# Binder substitutions against a scallop myosin light chain

The target is the myosin essential light chain of striated adductor muscle from Argopecten irradians.

Target sequence: PKLSQDEIDDLKDVFELFDFWDGRDGAVDAFKLGDVCRCLGINPRNEDVFAVGGTHKMGEKSLPFEEFLPAYEGLMDCEQGTFADYMEAFKTFDREGQGFISGAELRHVLTALGERLSDEDVDEIIKLTDLQEDLEGNVKYEDFVKKVMAGPYPDK

Starting binder: RRRIEFFKEDPEDFEKFLKNIYKILAKFYPKGIAEKLFEDLIDSFEKSGDFEKLFDEAKKVIMQAVGFGGPVSSFLRPIKYYQ

Modelled complex:
Amino acid sequence: PKLSQDEIDDLKDVFELFDFWDGRDGAVDAFKLGDVCRCLGINPRNEDVFAVGGTHKMGEKSLPFEEFLPAYEGLMDCEQGTFADYMEAFKTFDREGQGFISGAELRHVLTALGERLSDEDVDEIIKLTDLQEDLEGNVKYEDFVKKVMAGPYPDK
Amino acid sequence: RRRIEFFKEDPEDFEKFLKNIYKILAKFYPKGIAEKLFEDLIDSFEKSGDFEKLFDEAKKVIMQAVGFGGPVSSFLRPIKYYQ
Repeated sequence: PKLSQDEIDDLKDVFELFDFWDGRDGAVDAFKLGDVCRCLGINPRNEDVFAVGGTHKMGEKSLPFEEFLPAYEGLMDCEQGTFADYMEAFKTFDREGQGFISGAELRHVLTALGERLSDEDVDEIIKLTDLQEDLEGNVKYEDFVKKVMAGPYPDK
Repeated sequence: RRRIEFFKEDPEDFEKFLKNIYKILAKFYPKGIAEKLFEDLIDSFEKSGDFEKLFDEAKKVIMQAVGFGGPVSSFLRPIKYYQ
């Protein structure tokens, strides 16, 4: 396998944690595969998770660790979004190329497209990034993307 | 429930559960913040003695860290593939 023993042990620890939460039957619901990855610091797209065996809802399939491991290995190398990718996505909504998008359009992008965040998720992201709309209700999306990618605690 | 009975019979499993919780918090938060969050969980458990409450509180804190407050990378899921 391409994972080190330390990485396998870390995955096993998180798997067992989710197994405890699921009633300790030795398997974890495949619906939770993405969340297991995120606990380990990987942020896969839902489509990537589905491609390696993740499911769309609880109760369809559970995976023992022996099946979880290769699914996780398949996600370790998946591409993460880059700054350029996010800028290109926002440029689709910035027809005049001014570098701005309205706060309403930002909320639409985040809630109706992509992973489809809830309004409550978007409210929290706005709070954590200290996002400011100008007097006309517009957001400089380059600044927003930079703040999101840096996270709330960029250094330890 | 059966997980609670198991912990009573195997204290090393409970200790491992606690270590795993802290380990995940430390991935997402600076050490001082991770320690504070972990200590709050332990203080709550020491006051209540309620293992199910501890499990539920730990789950909430962990899922909040990975979903909304994660510090290591963008907690926003990549949107590039949906444009």

All structures and binding changes here are computed predictions, not measurements.

## N to F at position 20, K to F at 59, R to D at 77, Y to D at 81

Q: Binder N20 contacts target D13 and K59 meets target W21, while binder R77 and Y81 only graze the surface. Would these substitutions be expected to raise or lower binding?

A: Neither, most likely, so the starting design remains the parent. Both phenylalanines find hydrophobic partners, but D77 lies near target E47 and E115 in a shifted pose. Repulsion may offset the added packing.

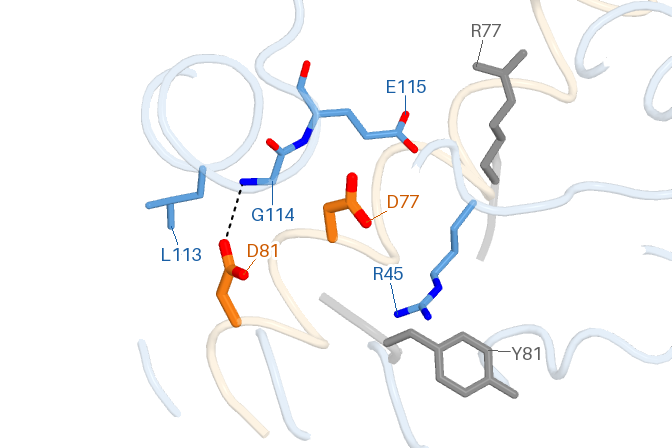
R to D at position 77 and Y to D at 81 near target R45, G114 and E115, with old side chains gray, new ones orange and target residues blue. Each close-up shows one of several predicted models, with close polar atoms joined by dashes; the text goes by what most predictions agree on, which may be fewer bonds.

## P to N at position 78

Q: Binder P78, in helix 5, brushes target R45. Should this substitution go into affinity maturation?

A: Yes; predicted binding improves slightly, and this candidate becomes the parent. N78 packs against target R45 and hydrogen-bonds to it, so a polar partner for the arginine may help.

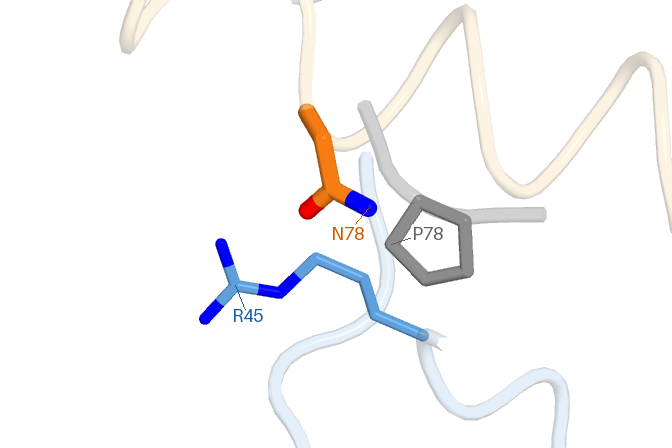
P to N at position 78, beside target R45.

## D to L at position 13, F to A at 28, F to N at 75, K to Y at 80

Q: Binder D13 pairs with target R24, F28 touches target C39, F75 lies against target V109, L110, L113 and G114, and binder K80 makes little contact. Where does this candidate stand relative to the parent?

A: Ahead in predicted binding, making it the new parent. N75 hydrogen-bonds to the target backbone at V109, L110 and E115, and Y80 rests on target E88. Satisfying those backbone groups may outweigh the contacts lost at binder positions 13 and 28, though no substitution is tested alone.

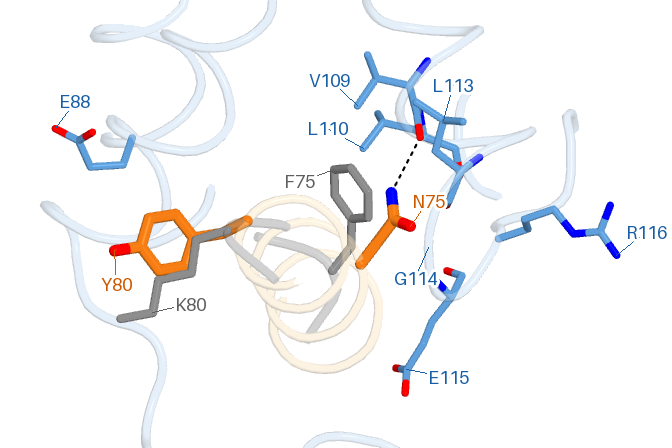
F to N at position 75 and K to Y at 80, with target E88, V109, L110 and E115.

## L to F at position 76

Q: Binder L76 sits against target Y86 and F90. Would phenylalanine be expected to raise or lower binding?

A: Neither; predicted binding holds steady, and the parent stays. F76 additionally reaches target L110, F144, V145 and V148, but binder N75 loses two hydrogen bonds to the target backbone, which may cancel the benefit.

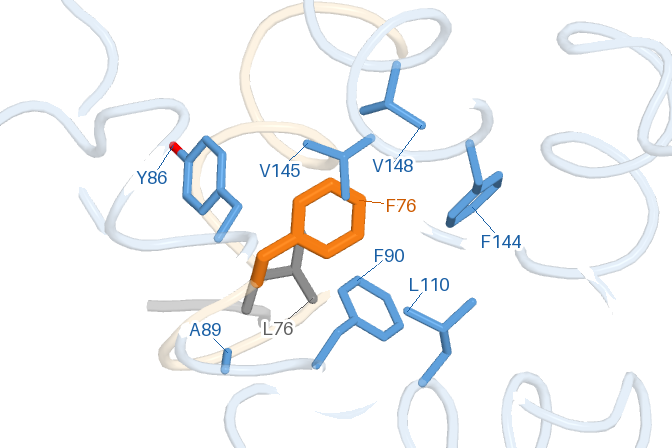
L to F at position 76, among target Y86, F90, L110 and F144.

## R to L at position 3, K to L at 16, F to L at 55, V to Q at 66

Q: Binder R3 and F55 engage the target's F20–W21 patch, K16 pairs with target E16, and V66 touches target R38 and C39. Should these substitutions go forward?

A: No; they are predicted to undermine binding. L3 loses contact and the salt bridge at binder position 16 disappears, although L55 still meets target W21 and Q66 bonds to the target C39 backbone. The lost polar contacts may contribute.

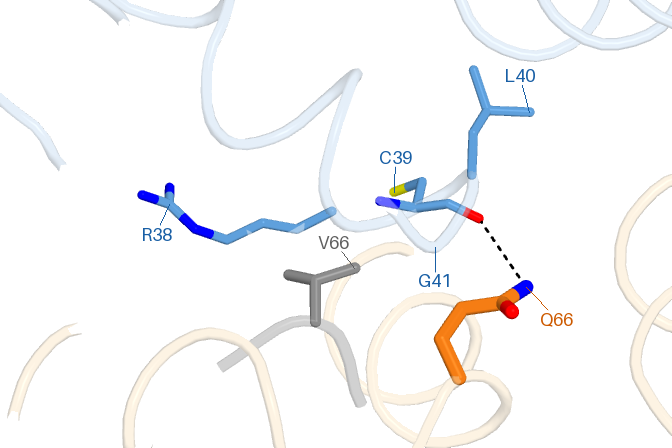
V to Q at position 66, beside target R38 through G41.

## I to M at position 21, Q to N at 83

Q: Binder I21 rests on target L17, and the terminal Q83 on target T92. How does this candidate compare with the parent?

A: It falls behind in modelled binding and is dropped. N83 keeps its contact, while M21 hardly reaches target L17. Branched isoleucine may fit here better than flexible methionine, though the two effects cannot be separated.

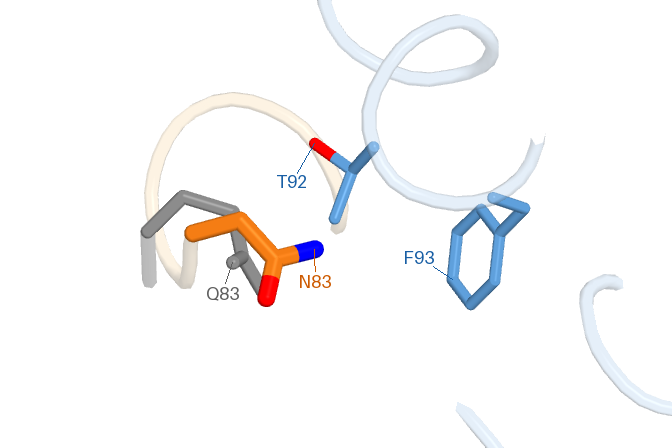
Q to N at position 83, near target T92 and F93.

## N to Q at position 20

Q: Binder N20, in helix 2, touches target D13. Would a longer amide be expected to raise or lower binding?

A: Raise it, most likely, and this candidate becomes the parent. Q20 reaches both target D13 and V14, and binder F6 gains contact with target F20. The extra methylene plausibly improves packing while preserving a neutral, polar tip.

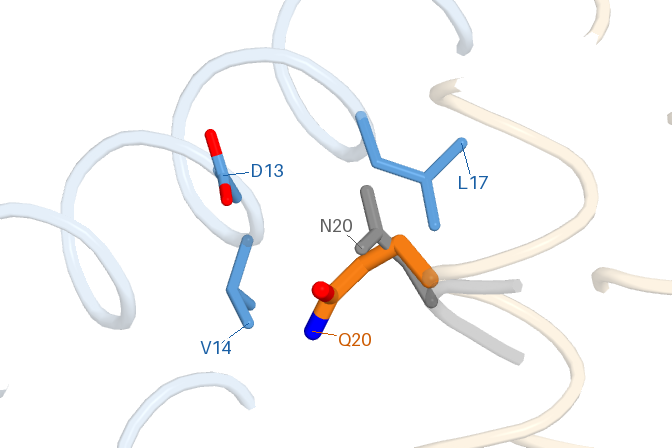
N to Q at position 20, with target D13, V14 and L17.

## Q to W at position 20, R to I at 77

Q: Binder Q20 meets target D13 and V14; R77 bonds to the target N43 backbone and lies along target R45, G81 and Y86. Does this pair belong in affinity maturation?

A: It is optional; predicted binding seems unaffected, so the parent stays. W20 adds target D10 and L40, while I77 keeps the packing but loses the hydrogen bond. Gains and losses may balance.

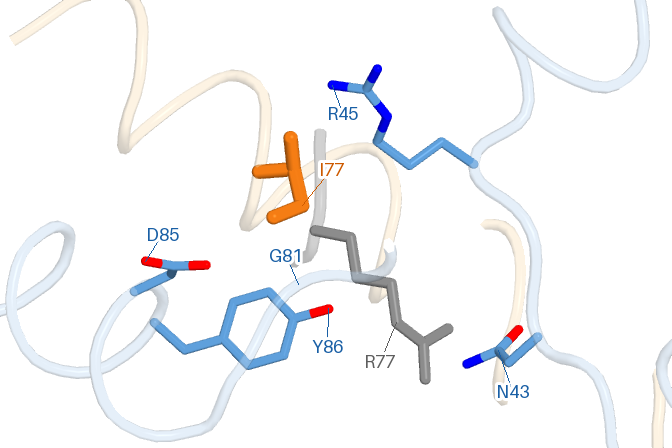
R to I at position 77, near target N43, R45, G81 and Y86.

## I to D at position 24, I to W at 62

Q: Binder I24 contacts target C39, and I62 contacts target W21. Where does this candidate stand against the parent?

A: Far behind in predicted binding, and it is discarded. The binder cannot be placed reliably, so its new contacts are unknown. Burying a charge, crowding in a bulky ring, or both could disrupt this hydrophobic face.

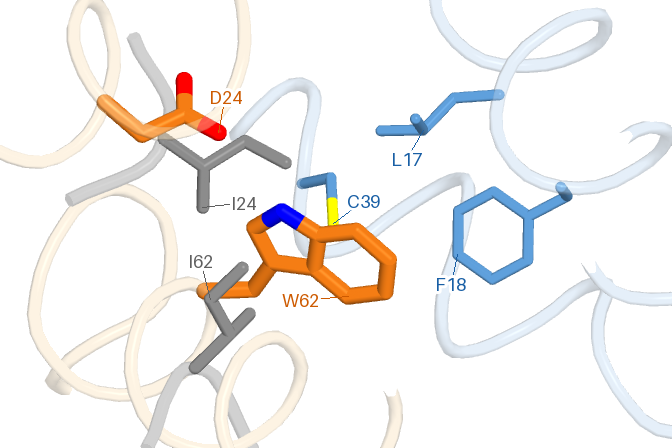
I to D at position 24 and I to W at 62, with target L17, F18 and C39.

## F to Y at position 51, V to H at 66

Q: In binder helix 4, F51 has no consistent partner and V66 touches target R38 and C39. Would this pair be expected to raise or lower binding?

A: Raise it, most likely, giving a new parent. The pose shifts, Y51 meets target W21, and H66 bonds to the target C39 backbone while contacting L40 and G41. Glutamine at 66 made the same contacts in a losing candidate, so those alone do not guarantee a gain.

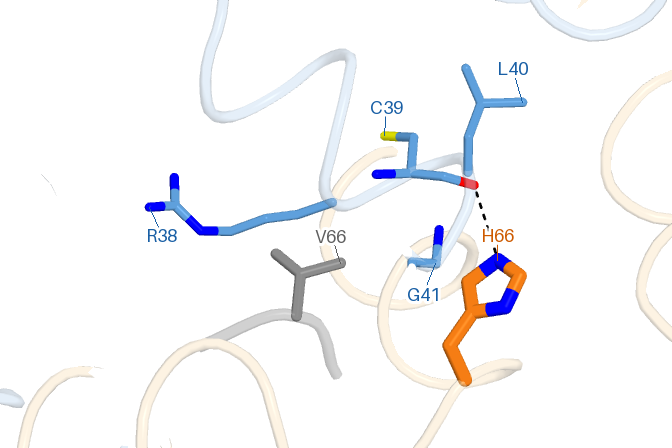
V to H at position 66, beside target R38 through G41.

## P to R at position 30, K to R at 60

Q: Binder loop residue P30 touches target K156, and K60 forms a salt bridge with target E124. Should these arginines go into affinity maturation?

A: They are optional; modelled binding is similar, and the parent is retained. R30 bonds to the target D155 backbone, and R60 pairs with target D121 as well as E124. Contacts lost by binder S73 and S74 may offset these additions.

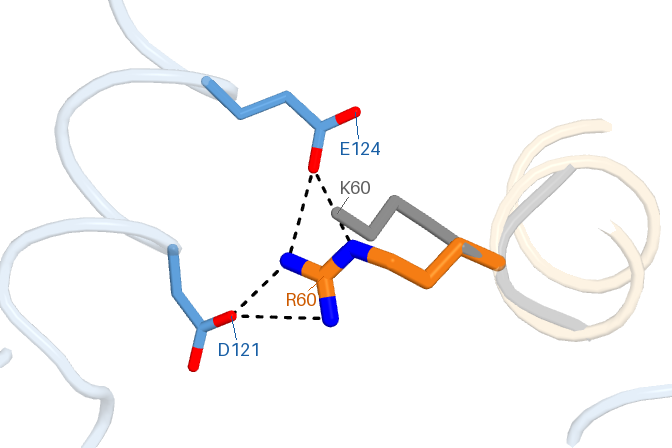
K to R at position 60, with target D121 and E124.

## Q to I at position 20, I to L at 33, E to L at 52, V to I at 72

Q: Binder Q20 now bonds to the target D13 backbone. Binder I33 grazes target Y153, E52 meets target W21, and V72 meets target L110 and V148. Where does this candidate rank?

A: Probably behind the parent in predicted binding, so it is set aside. All four new side chains touch the target, but I20 cannot make glutamine's hydrogen bond, one possible cost.

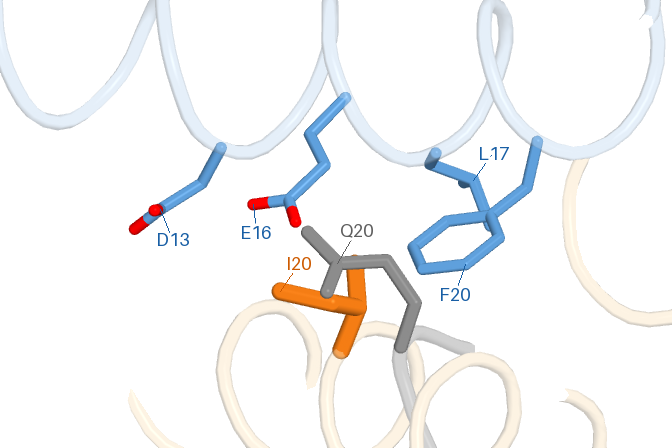
Q to I at position 20, near target D13, E16, L17 and F20.

## F to V at position 55

Q: Binder F55, in helix 4, lies against target L17, F18 and W21. Would valine be expected to raise or lower binding?

A: Lower it sharply, most likely, so F55 stays. V55 reaches only target W21, which loses its contacts with binder F7, F17 and Y51. The large ring appears to hold a hydrophobic cluster together; leucine here also belonged to a losing candidate.

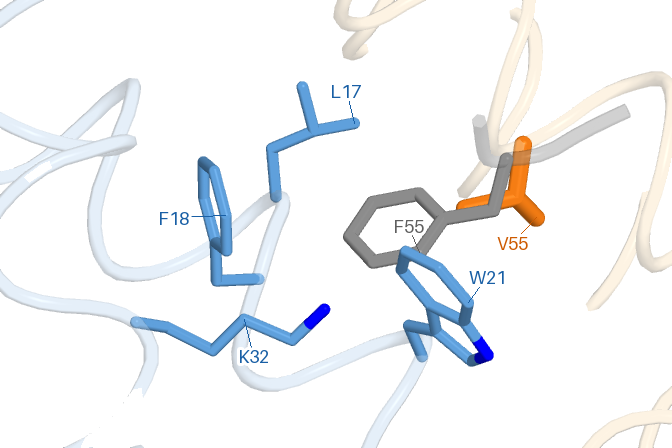
F to V at position 55, among target L17, F18 and W21.

## F to E at position 6, I to V at 24, V to I at 61, H to K at 66

Q: Binder F6 touches target G23, I24 covers target D13, V14 and L17, and H66 engages target C39 through G41; binder V61 lacks a regular partner. Should this set go forward?

A: No; it probably weakens predicted binding. V24 keeps its partners, E6 and I61 have none, and K66 retains only target G41. Losing histidine's hydrogen bond and packing may contribute.

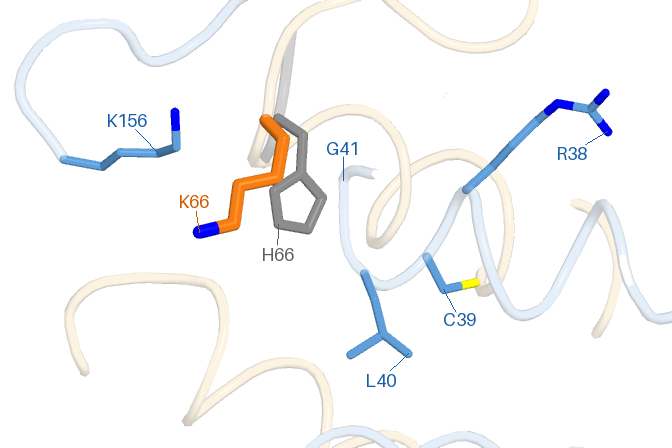
H to K at position 66, with target C39, L40 and G41.

## P to M at position 71, N to Y at 78

Q: Binder P71 rests on target L117, while N78 now only skims target R45, G114 and E115. Where does this candidate stand?

A: Level with the parent in computed binding, and it is not adopted. M71 extends to target D121 and I125, and Y78 meets target G114. Binder A65, V72 and S73 each lose a contact, perhaps evening the balance.

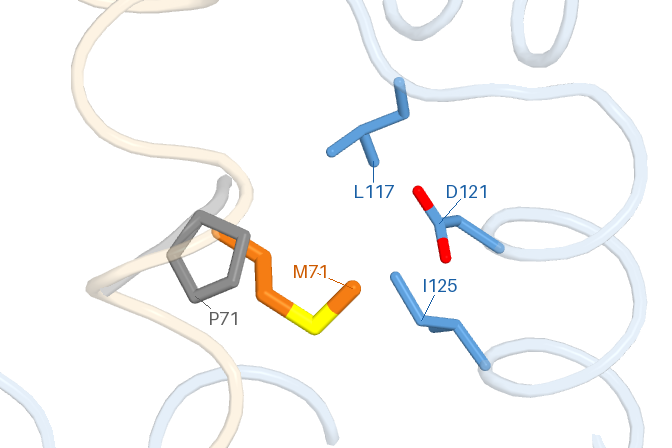
P to M at position 71, near target L117, D121 and I125.

## Y to K at position 29, P to W at 30

Q: Binder Y29 and P30 touch K156 in the target's tail, and Y29 also meets target Y153. Would these substitutions be expected to raise or lower binding?

A: Lower it, most likely, so the parent stays. K29 contacts target D155 and W30 takes over target Y153, while binder K59 loses its salt bridge to target D35. Repacking the loop may disturb the wider interface.

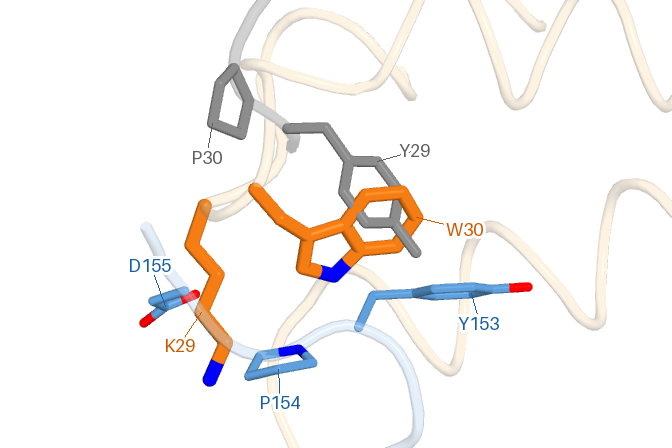
Y to K at position 29 and P to W at 30, beside target Y153 through D155.

## Q to R at position 20

Q: Binder Q20 bonds to the target D13 backbone and touches target L17 and F20. Should arginine go into affinity maturation?

A: No; it seems to undermine modelled binding. R20 forms salt bridges with target D13 and E16, but gives up the backbone bond and the target F20 contact, and binder Y51 leaves target W21. The new charge pairs apparently fail to repay those losses.

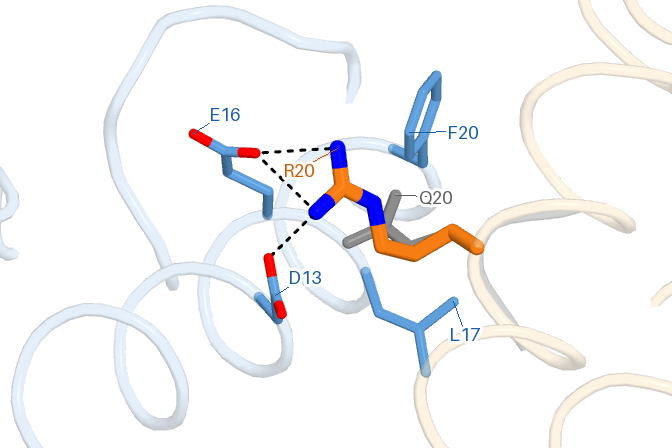
Q to R at position 20, with target D13, E16, L17 and F20.

## R to I at position 3, F to M at 7, K to V at 16, S to R at 74

Q: Binder R3 and F7 touch target W21, K16 touches target F20, and S74 hydrogen-bonds to target P44 and E115. How does this candidate compare?

A: It is level in predicted binding, leaving the parent in place. I3, M7 and V16 keep the aromatic patch covered. R74 pairs with target E115 but approaches target R38, so attraction and repulsion may cancel.

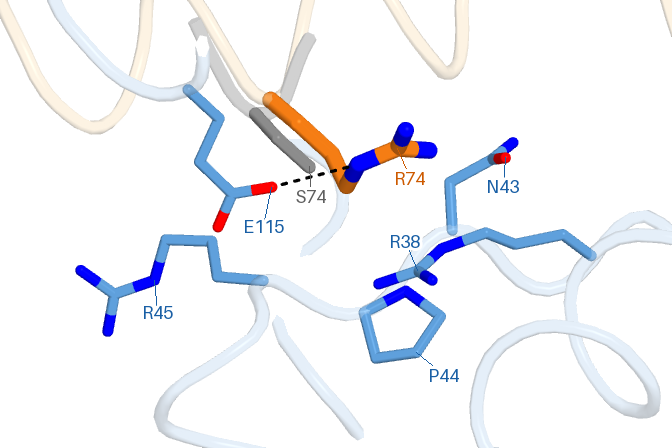
S to R at position 74, near target R38, N43, P44 and E115.

## F to I at position 6

Q: Binder F6, in helix 1, touches target G23. Would isoleucine be expected to raise or lower binding?

A: Neither, most likely, and F6 is kept. I6 makes no lasting target contact, suggesting that this position contributes little.

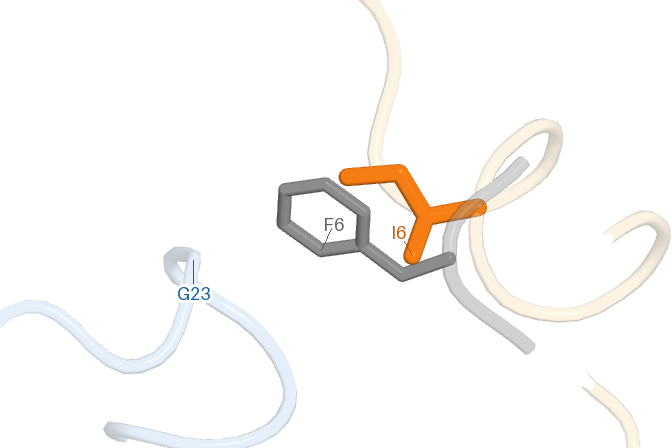
F to I at position 6, beside target G23.

## The best design and what the target favors

The best design is the parent established by F to Y at position 51 and V to H at 66. It also carries L13, Q20, A28, N75, N78 and Y80, and is predicted to bind far better than the start.

Final binder: RRRIEFFKEDPELFEKFLKQIYKILAKAYPKGIAEKLFEDLIDSFEKSGDYEKLFDEAKKVIMQAHGFGGPVSSNLRNIYYYQ

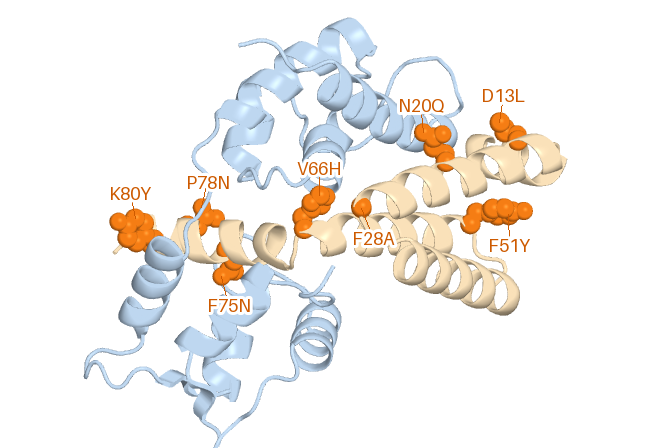
The final complex, with the target pale blue, the binder pale orange and side chains that differ from the start as orange spheres.

The predictions favor hydrophobic coverage of target L17, F18, F20 and W21, centered on an aromatic side chain at binder position 55 and supported by binder F17, I21 and I24. In helix 5, binder F68, V72, L76 and I79 cover a second nonpolar surface that includes target F90, F93, L110 and V148.

They also favor polar side chains that reach the target backbone: binder Q20, H66 and N75. Of these, only glutamine's benefit was isolated, and tryptophan there held level in a paired substitution.

The models argue against shrinking binder F55, placing arginine at 20, combining aspartate at 24 with tryptophan at 62, or combining lysine at 29 with tryptophan at 30. Extra packing or salt bridges often bring no predicted gain when existing contacts are lost in exchange.